The target was a DUF4325 domain-containing protein from an unclassified Methanimicrococcus.

Target sequence: MIIQAKNYISTGFGSNDAKTISNLIDDLLRKEESVTIDFSGIDFYCTYFFNRGFTFRLDTMSQEEYDSKIKIIGLNKTGTAAYNLSYDNSVDYFKIPFEMRKARNEEIAELVEELIN

Starting nanobody, numbered sequentially: EVQLVESGGGLVQPGGSLRLSCAASGSISGAIDMAWYRQAPGKGRELVAGINLFGGTLYADSVKGRFTISRDNAKNTLYLQMNSLRPEDTAVYYCAFFVTVPFIGVYKSYWGQGTLVTVSS

Predicted complex (target, then binder):
């Protein structure tokens, strides 16, 4: 099933459009084995959008399951760069074993608090 | 905790100009995409302008040619120059920072409390 993102969101940017597309994907995957999102007609992107709309799912899905169920087409050059960065960042992070991630998450939460301040 | 603080709002006559600023109360590390949103009374919050990590900008159709978004990377400060203001630009304006911290899986949004812009005779 192919969905035109421009019919539901105006941009590939920020949190609001990310939530809209994420909810749509969740609804579709209840009915379909896979979904393809076509970004043709959307020209403005950020990496945060792709994490919150798509790649956060790599926390609970294997890479193979994610790649089989979720497909993206129609990105321009900056959209491709943003998606690839989001995808690669998520794959690298979730390769860490859960118990090590749990310990690191406590340390990272303290470090991120310091970095954000 | 980091807070975003908007400034530069106020009362202005139609056709006038204002410059909004948004600064973080602390240091933010990571890739930062930035935006201005606005919310008029009784309406939803809408994207006014965005500037992404790649240097690209986006403007709502209603403000194109009148508003200019810019950022000072050294200060992590976001600006919105608003010219030729109209009564329909009256709203509370919010800045938002969308932060990605590579290699540790952190994605976080920060929002300001808002600054009121009133365009009235």
């Amino acid at each position: 099933m192919i969905i035109q993102a421009k019919n539901y969101i105006s941009t590939g940017f920020g949190s609001n459009d990310a939530k809209t597309i994420s909810n749509l994907i969740d609804d579709l995957l209840r009915k379909e084995e896979s979904v393809t999102i076509d970004f043709s007609g959307i020209d403005f992107y950020c990496t945060y959008f792709f994490n919150r709309g798509f790649t956060f799912r790599l926390d609970t899905m294997s890479q193979e399951e994610y790649d089989s169920k979720i497909k993206i087409i129609g990105l321009n050059k900056t959209g491709t760069a943003a998606y690839n960065l989001s995808y690669d960042n998520s794959v690298d992070y979730f390769k860490i074993p859960f118990e090590m991630r749990k310990a690191r998450n406590e340390e990272i939460a303290e470090l991120v608090e310091e970095l954000i301040n | 905790e980091v807070q975003l603080v908007e400034s530069g709002g106020g009362l202005v006559q139609p056709g006038g100009s204002l410059r909004l600023s948004c600064a973080a109360s602390g240091s933010i590390s990571g890739a930062i995409d930035m935006a201005w949103y606005r919310q008029a009374p009784g309406k939803g919050r809408e994207l006014v302008a965005g500037i992404n990590l790649f240097g690209g900008t986006l403007y709502a159709d209603s403000v194109k040619g009148r508003f200019t978004i810019s950022r000072d990377n050294a200060k992590n400060t976001l600006y919105l120059q608003m010219n030729s203001l109209r009564p329909e630009d009256t709203a509370v304006y919010y800045c938002a920072f969308f932060v990605t911290v590579p290699f540790i899986g952190v994605y976080k949004s920060y929002w300001g409390q808002g600054t009121l812009v009133t365009v009235s005779s």

All structures and binding effects were predicted computationally, not measured.

## Mutant 1

G105D, in CDR3, was predicted to bind more weakly. The glycine had grazed target N89 and Y93, whereas aspartate found no steady partner. The nanobody's N-terminus and S27 also left target I116 and N117, although the cause of the loss remained uncertain.

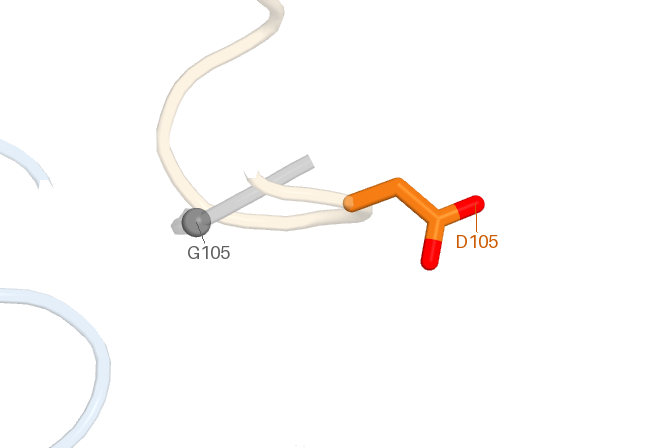
G105D, with the old binder overlaid on the new pose and no target residue near enough to draw (close-ups show old side chains gray, new ones orange and target residues blue). In every panel, a dashed line is a polar contact in that particular model; only those that persist from model to model count as bonds in the text.

## Mutant 2

S29R+I51T+F98Y+Y107K was far inferior by the score and could not be placed reliably. CDR3 Y107 had lain against target T47, Y48 and N51 and hydrogen-bonded to N89. Losing that ring may have been costly, but no single substitution could be blamed.

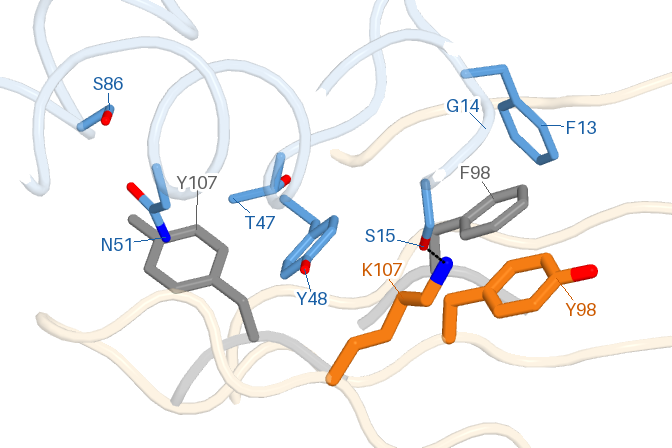
Y107K and F98Y with target F13, T47, Y48 and N51.

## Mutant 3

A35L, in CDR1, brought a large predicted loss and left the binding geometry uncertain. The alanine had rested against target F13, probably with too little room for leucine.

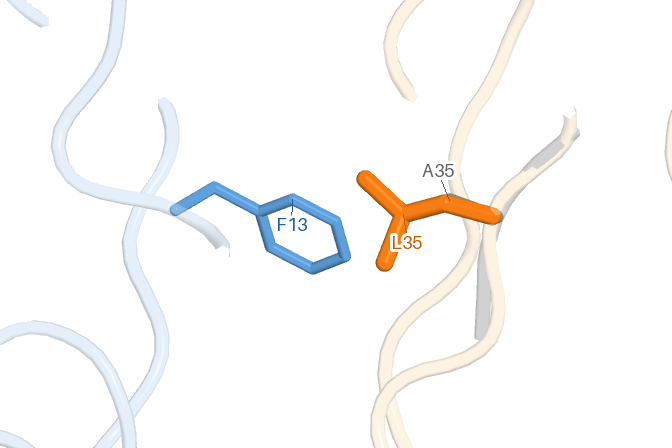
A35L overlaid on the earlier pose, with target F13.

## Mutant 4

With G50Y, in CDR2, predicted binding was greatly reduced, and no dependable complex emerged. The glycine had lightly touched target F13 and F44, so a tyrosine ring likely crowded the space they occupied.

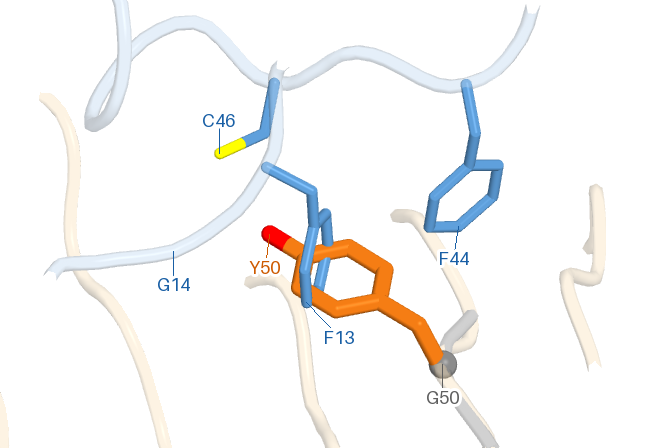
G50Y overlaid on the earlier pose, with target F13, G14, F44 and C46.

## Mutant 5

G56D+L58K+F98Y+K108E was predicted to bind more tightly and became the working design. In CDR2, D56 packed against target F44, which glycine had only brushed, and hydrogen-bonded to T78. K58 retained leucine's contact with F44 and added a salt bridge to target D43. In CDR3, Y98 kept phenylalanine's contacts with target F13, G14 and Y48, while E108 stayed peripheral.

The new polar pairings plausibly helped, though neither was isolated. The nanobody's N-terminal contacts disappeared here too, suggesting they were dispensable.

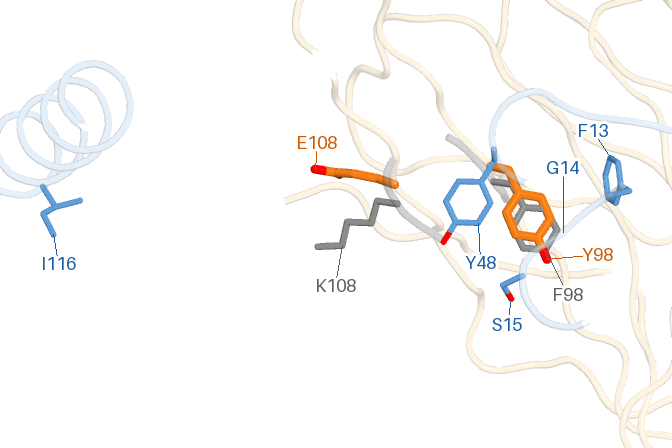
F98Y and K108E with target F13, G14, Y48 and I116.

## Mutant 6

F54V+F103K left predicted binding essentially unchanged and was not kept. The pose shifted, and in CDR2 valine lost most of phenylalanine's packing against target T78, A81 and A82. CDR3 K103 preserved a hydrogen bond to target N89 through its backbone, which needs no particular side chain.

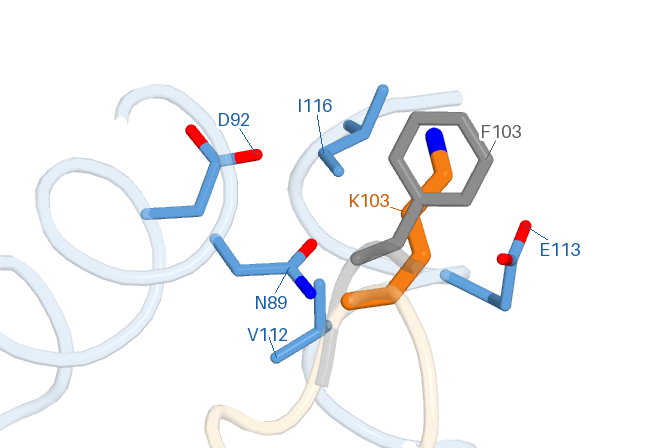
F103K with target N89, D92, V112 and E113.

## Mutant 7

M34F+T100W was inferior by the score. CDR1 position 34 still only skimmed target F13, but in CDR3 tryptophan lay against target N89 instead of threonine's partner, T47. Its bulk may have forced the accompanying pose shift, which a new salt bridge from binder E108 to target R52 did not offset.

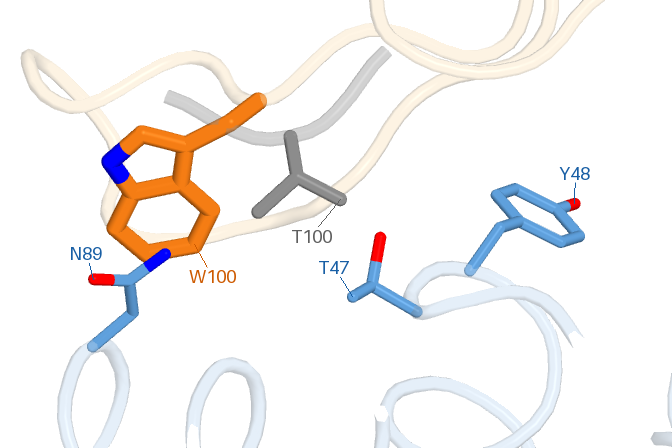
T100W with target T47, Y48 and N89.

## Mutant 8

A35E+I51L+K58R+V99S was predicted to bind far more weakly. The pose moved, binder positions 33, 35 and 98 lost their packing on target F13, and R58 did not reproduce the salt bridge to target D43. Positions 51 and 99 remained marginal. Together with A35L, this suggested that position 35 needed to stay small, though the other substitutions could have contributed.

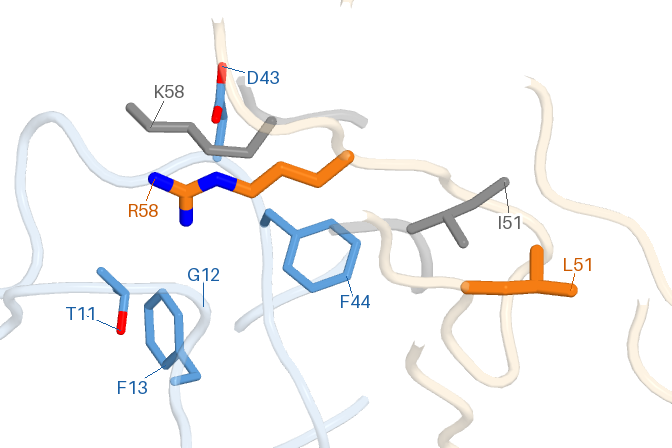
K58R and I51L with target T11, F13, D43 and F44.

## Mutant 9

A31I, in CDR1, made no appreciable predicted difference and was set aside. Isoleucine reached target L85, where alanine had lacked a stable contact, while binder Y107 lost a backbone hydrogen bond to target R52. The extra hydrophobic contact yielded no net benefit.

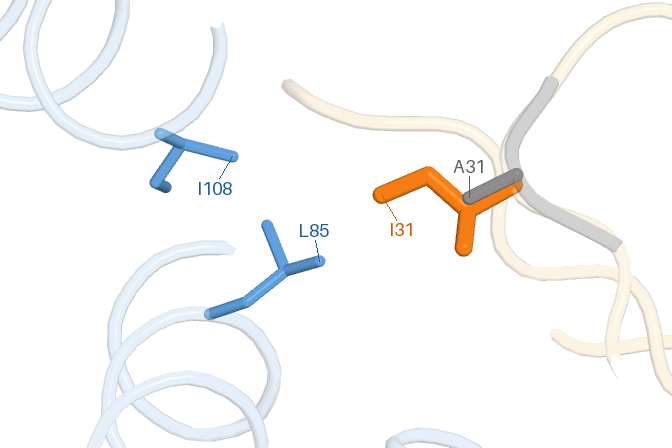
A31I with target L85 and I108, the old binder overlaid on the new pose.

## Mutant 10

K58Y+S109L scored about level with the working design, which stayed in place. Tyrosine gave up the salt bridge to target D43 but covered T11 and F44, while CDR3 L109 lay against target Y48 as serine had. The salt bridge therefore seemed replaceable, perhaps by aromatic packing.

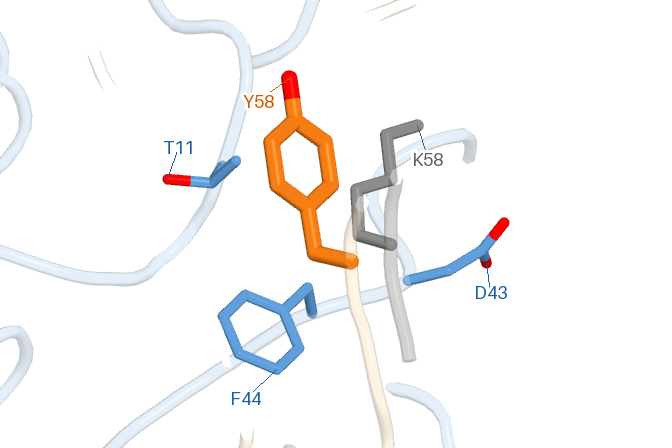
K58Y with target T11, D43 and F44.

## Mutant 11

S109E gave a predicted gain and was carried forward. Glutamate retained serine's packing against target Y48 and added hydrogen bonds to S15 and Y48. Its longer reach and carboxylate apparently suited these hydroxyl-bearing residues, which neither serine nor leucine had hydrogen-bonded to.

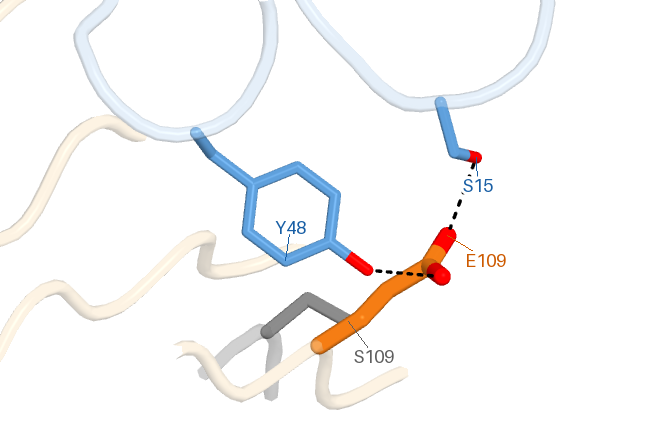
S109E with target S15 and Y48.

## Mutant 12

G105D, now on the updated working design, left predicted binding unchanged and was not adopted. This time aspartate settled against target Y93 and F94 without hydrogen-bonding to them, and binder E109 lost its bond to target Y48. The contrast with mutant 1 suggested that this substitution depended on the surrounding sequence.

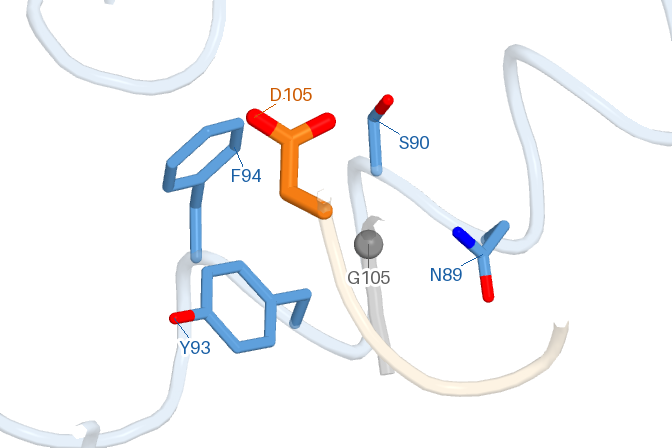
G105D with target N89, S90, Y93 and F94.

## Mutant 13

Y98M reduced predicted binding. Methionine still reached target F13 and Y48 but not G14, and binder E109 again lost its hydrogen bond to target Y48. A flat ring, whether phenylalanine or tyrosine, probably covered the surface at the exposed glycine better than a flexible chain.

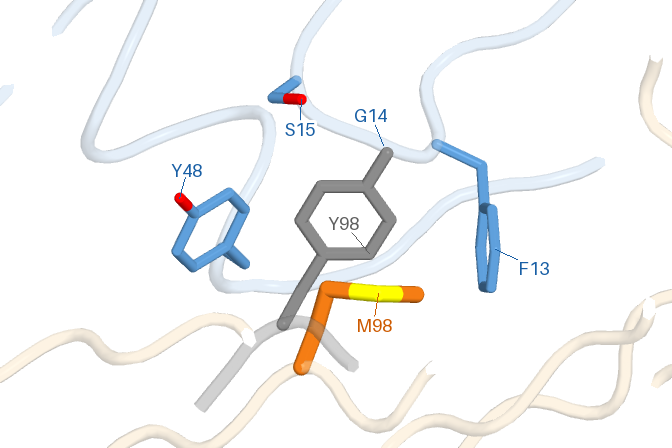
Y98M with target F13, G14, S15 and Y48.

## Mutant 14

G26L+I104L produced neither a predicted gain nor a loss, and was dropped. CDR1 position 26 remained without a steady target partner. In CDR3, leucine leaned on target I108, whereas isoleucine had grazed Y93, but this hydrophobic exchange seemed to matter little.

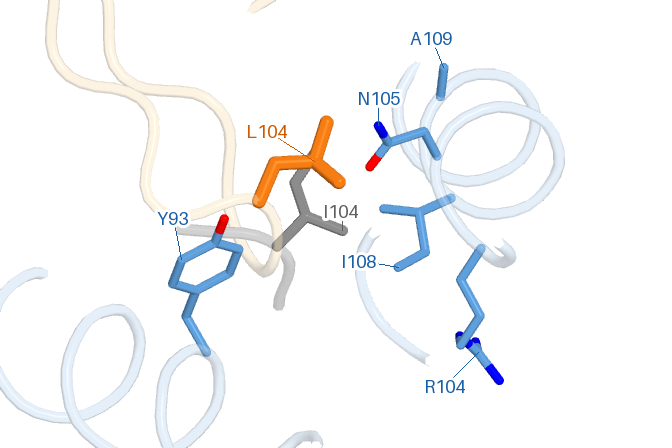
I104L with target Y93, R104, N105 and I108.

## Mutant 15

I104T+G105D was superior by the score and became the working design. T104 packed against target N105 and I108, and its backbone hydrogen-bonded to N89. Binder D105 lay against target Y93 and F94, now with hydrogen bonds to Y93 and N105.

Only the threonine distinguished this mutant from mutant 12, so the smaller, more polar residue may have let the loop seat its aspartate better. I104T was never tested without G105D.

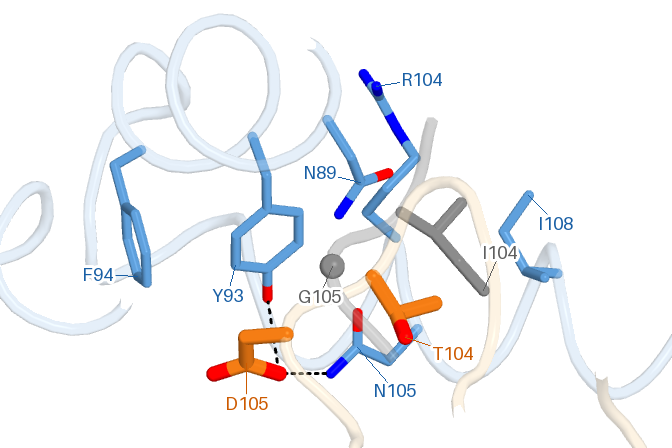
I104T and G105D with target N89, Y93, F94, N105 and I108.

## Mutant 16

D33R+Y98N+D105G+Y107W caused a large predicted loss, with no credible placement on the target. It reversed a CDR1 charge beside target F13 and C46, removed the ring over G14, deleted the carboxylate bonded to Y93 and N105, and enlarged the ring against Y48, N51 and R52. These effects could not be separated.

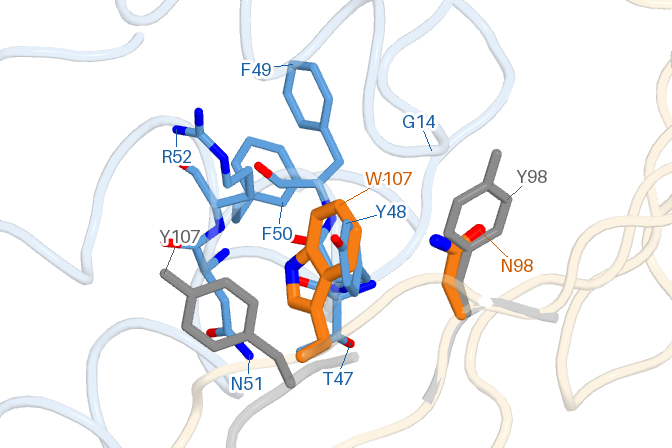
Y107W and Y98N overlaid on the earlier pose, with target G14, Y48, N51 and R52.

## Mutant 17

For N52Y+D56H+K58R+V99D, predicted binding was sharply reduced and the pose was unresolved. Binder N52, D56 and K58 had all packed against target F44 while making polar contacts with the Y45 backbone, T78 and D43, respectively. Enlarging them together may have disrupted this CDR2 network, though the new charge at position 99, near target Y48, could also have mattered.

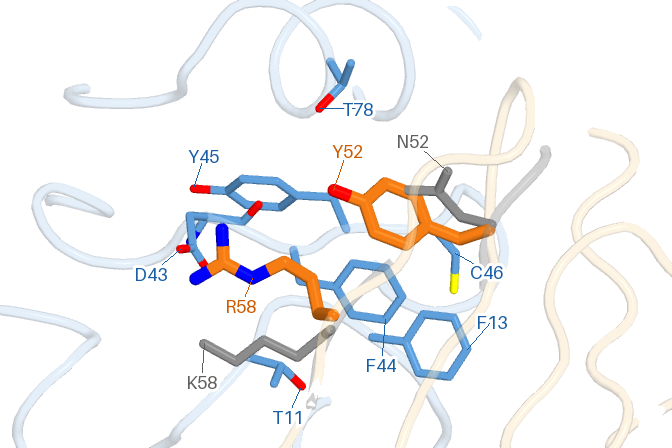
N52Y and K58R overlaid on the earlier pose, with target D43, F44, Y45 and T78.

## The overall design

The best design was mutant 15, carrying G56D+L58K+F98Y+I104T+G105D+K108E+S109E. It was predicted to bind far more tightly than the starting nanobody, with a confidently modelled interface.

Final sequence: EVQLVESGGGLVQPGGSLRLSCAASGSISGAIDMAWYRQAPGKGRELVAGINLFGDTKYADSVKGRFTISRDNAKNTLYLQMNSLRPEDTAVYYCAFYVTVPFTDVYEEYWGQGTLVTVSS

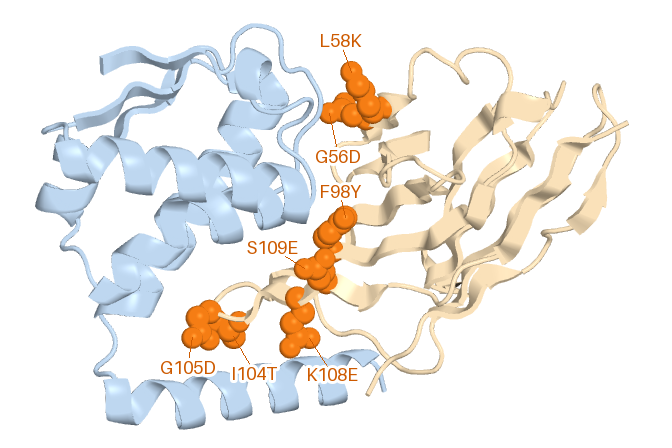
The final complex, with the target pale blue, the binder pale orange and side chains that differ from the start as orange spheres.

## What the target wanted

Around target F13, G14 and Y48, the predictions favored small binder residues at A35 and G50, an aromatic ring at 98, and glutamate at 109 reaching target S15. The best design also retained D33 against target F13, T100 against T47, and Y107 against Y48, N51 and R52, although these were never substituted alone.

Around target F44, the favored arrangement combined packing with polar contacts from binder N52, D56 and K58, with tyrosine apparently tolerated at 58. Against target N89, Y93, F94, N105 and I108, it was T104 together with D105, since the aspartate alone brought no predicted gain.

The predictions argued against bulk at binder positions 35 and 50, methionine at 98 and, less certainly, tryptophan at 100 or enlarging several CDR2 contact residues at once. Larger hydrophobic side chains at 26, 31 and 109 offered no predicted advantage in the mutants tested.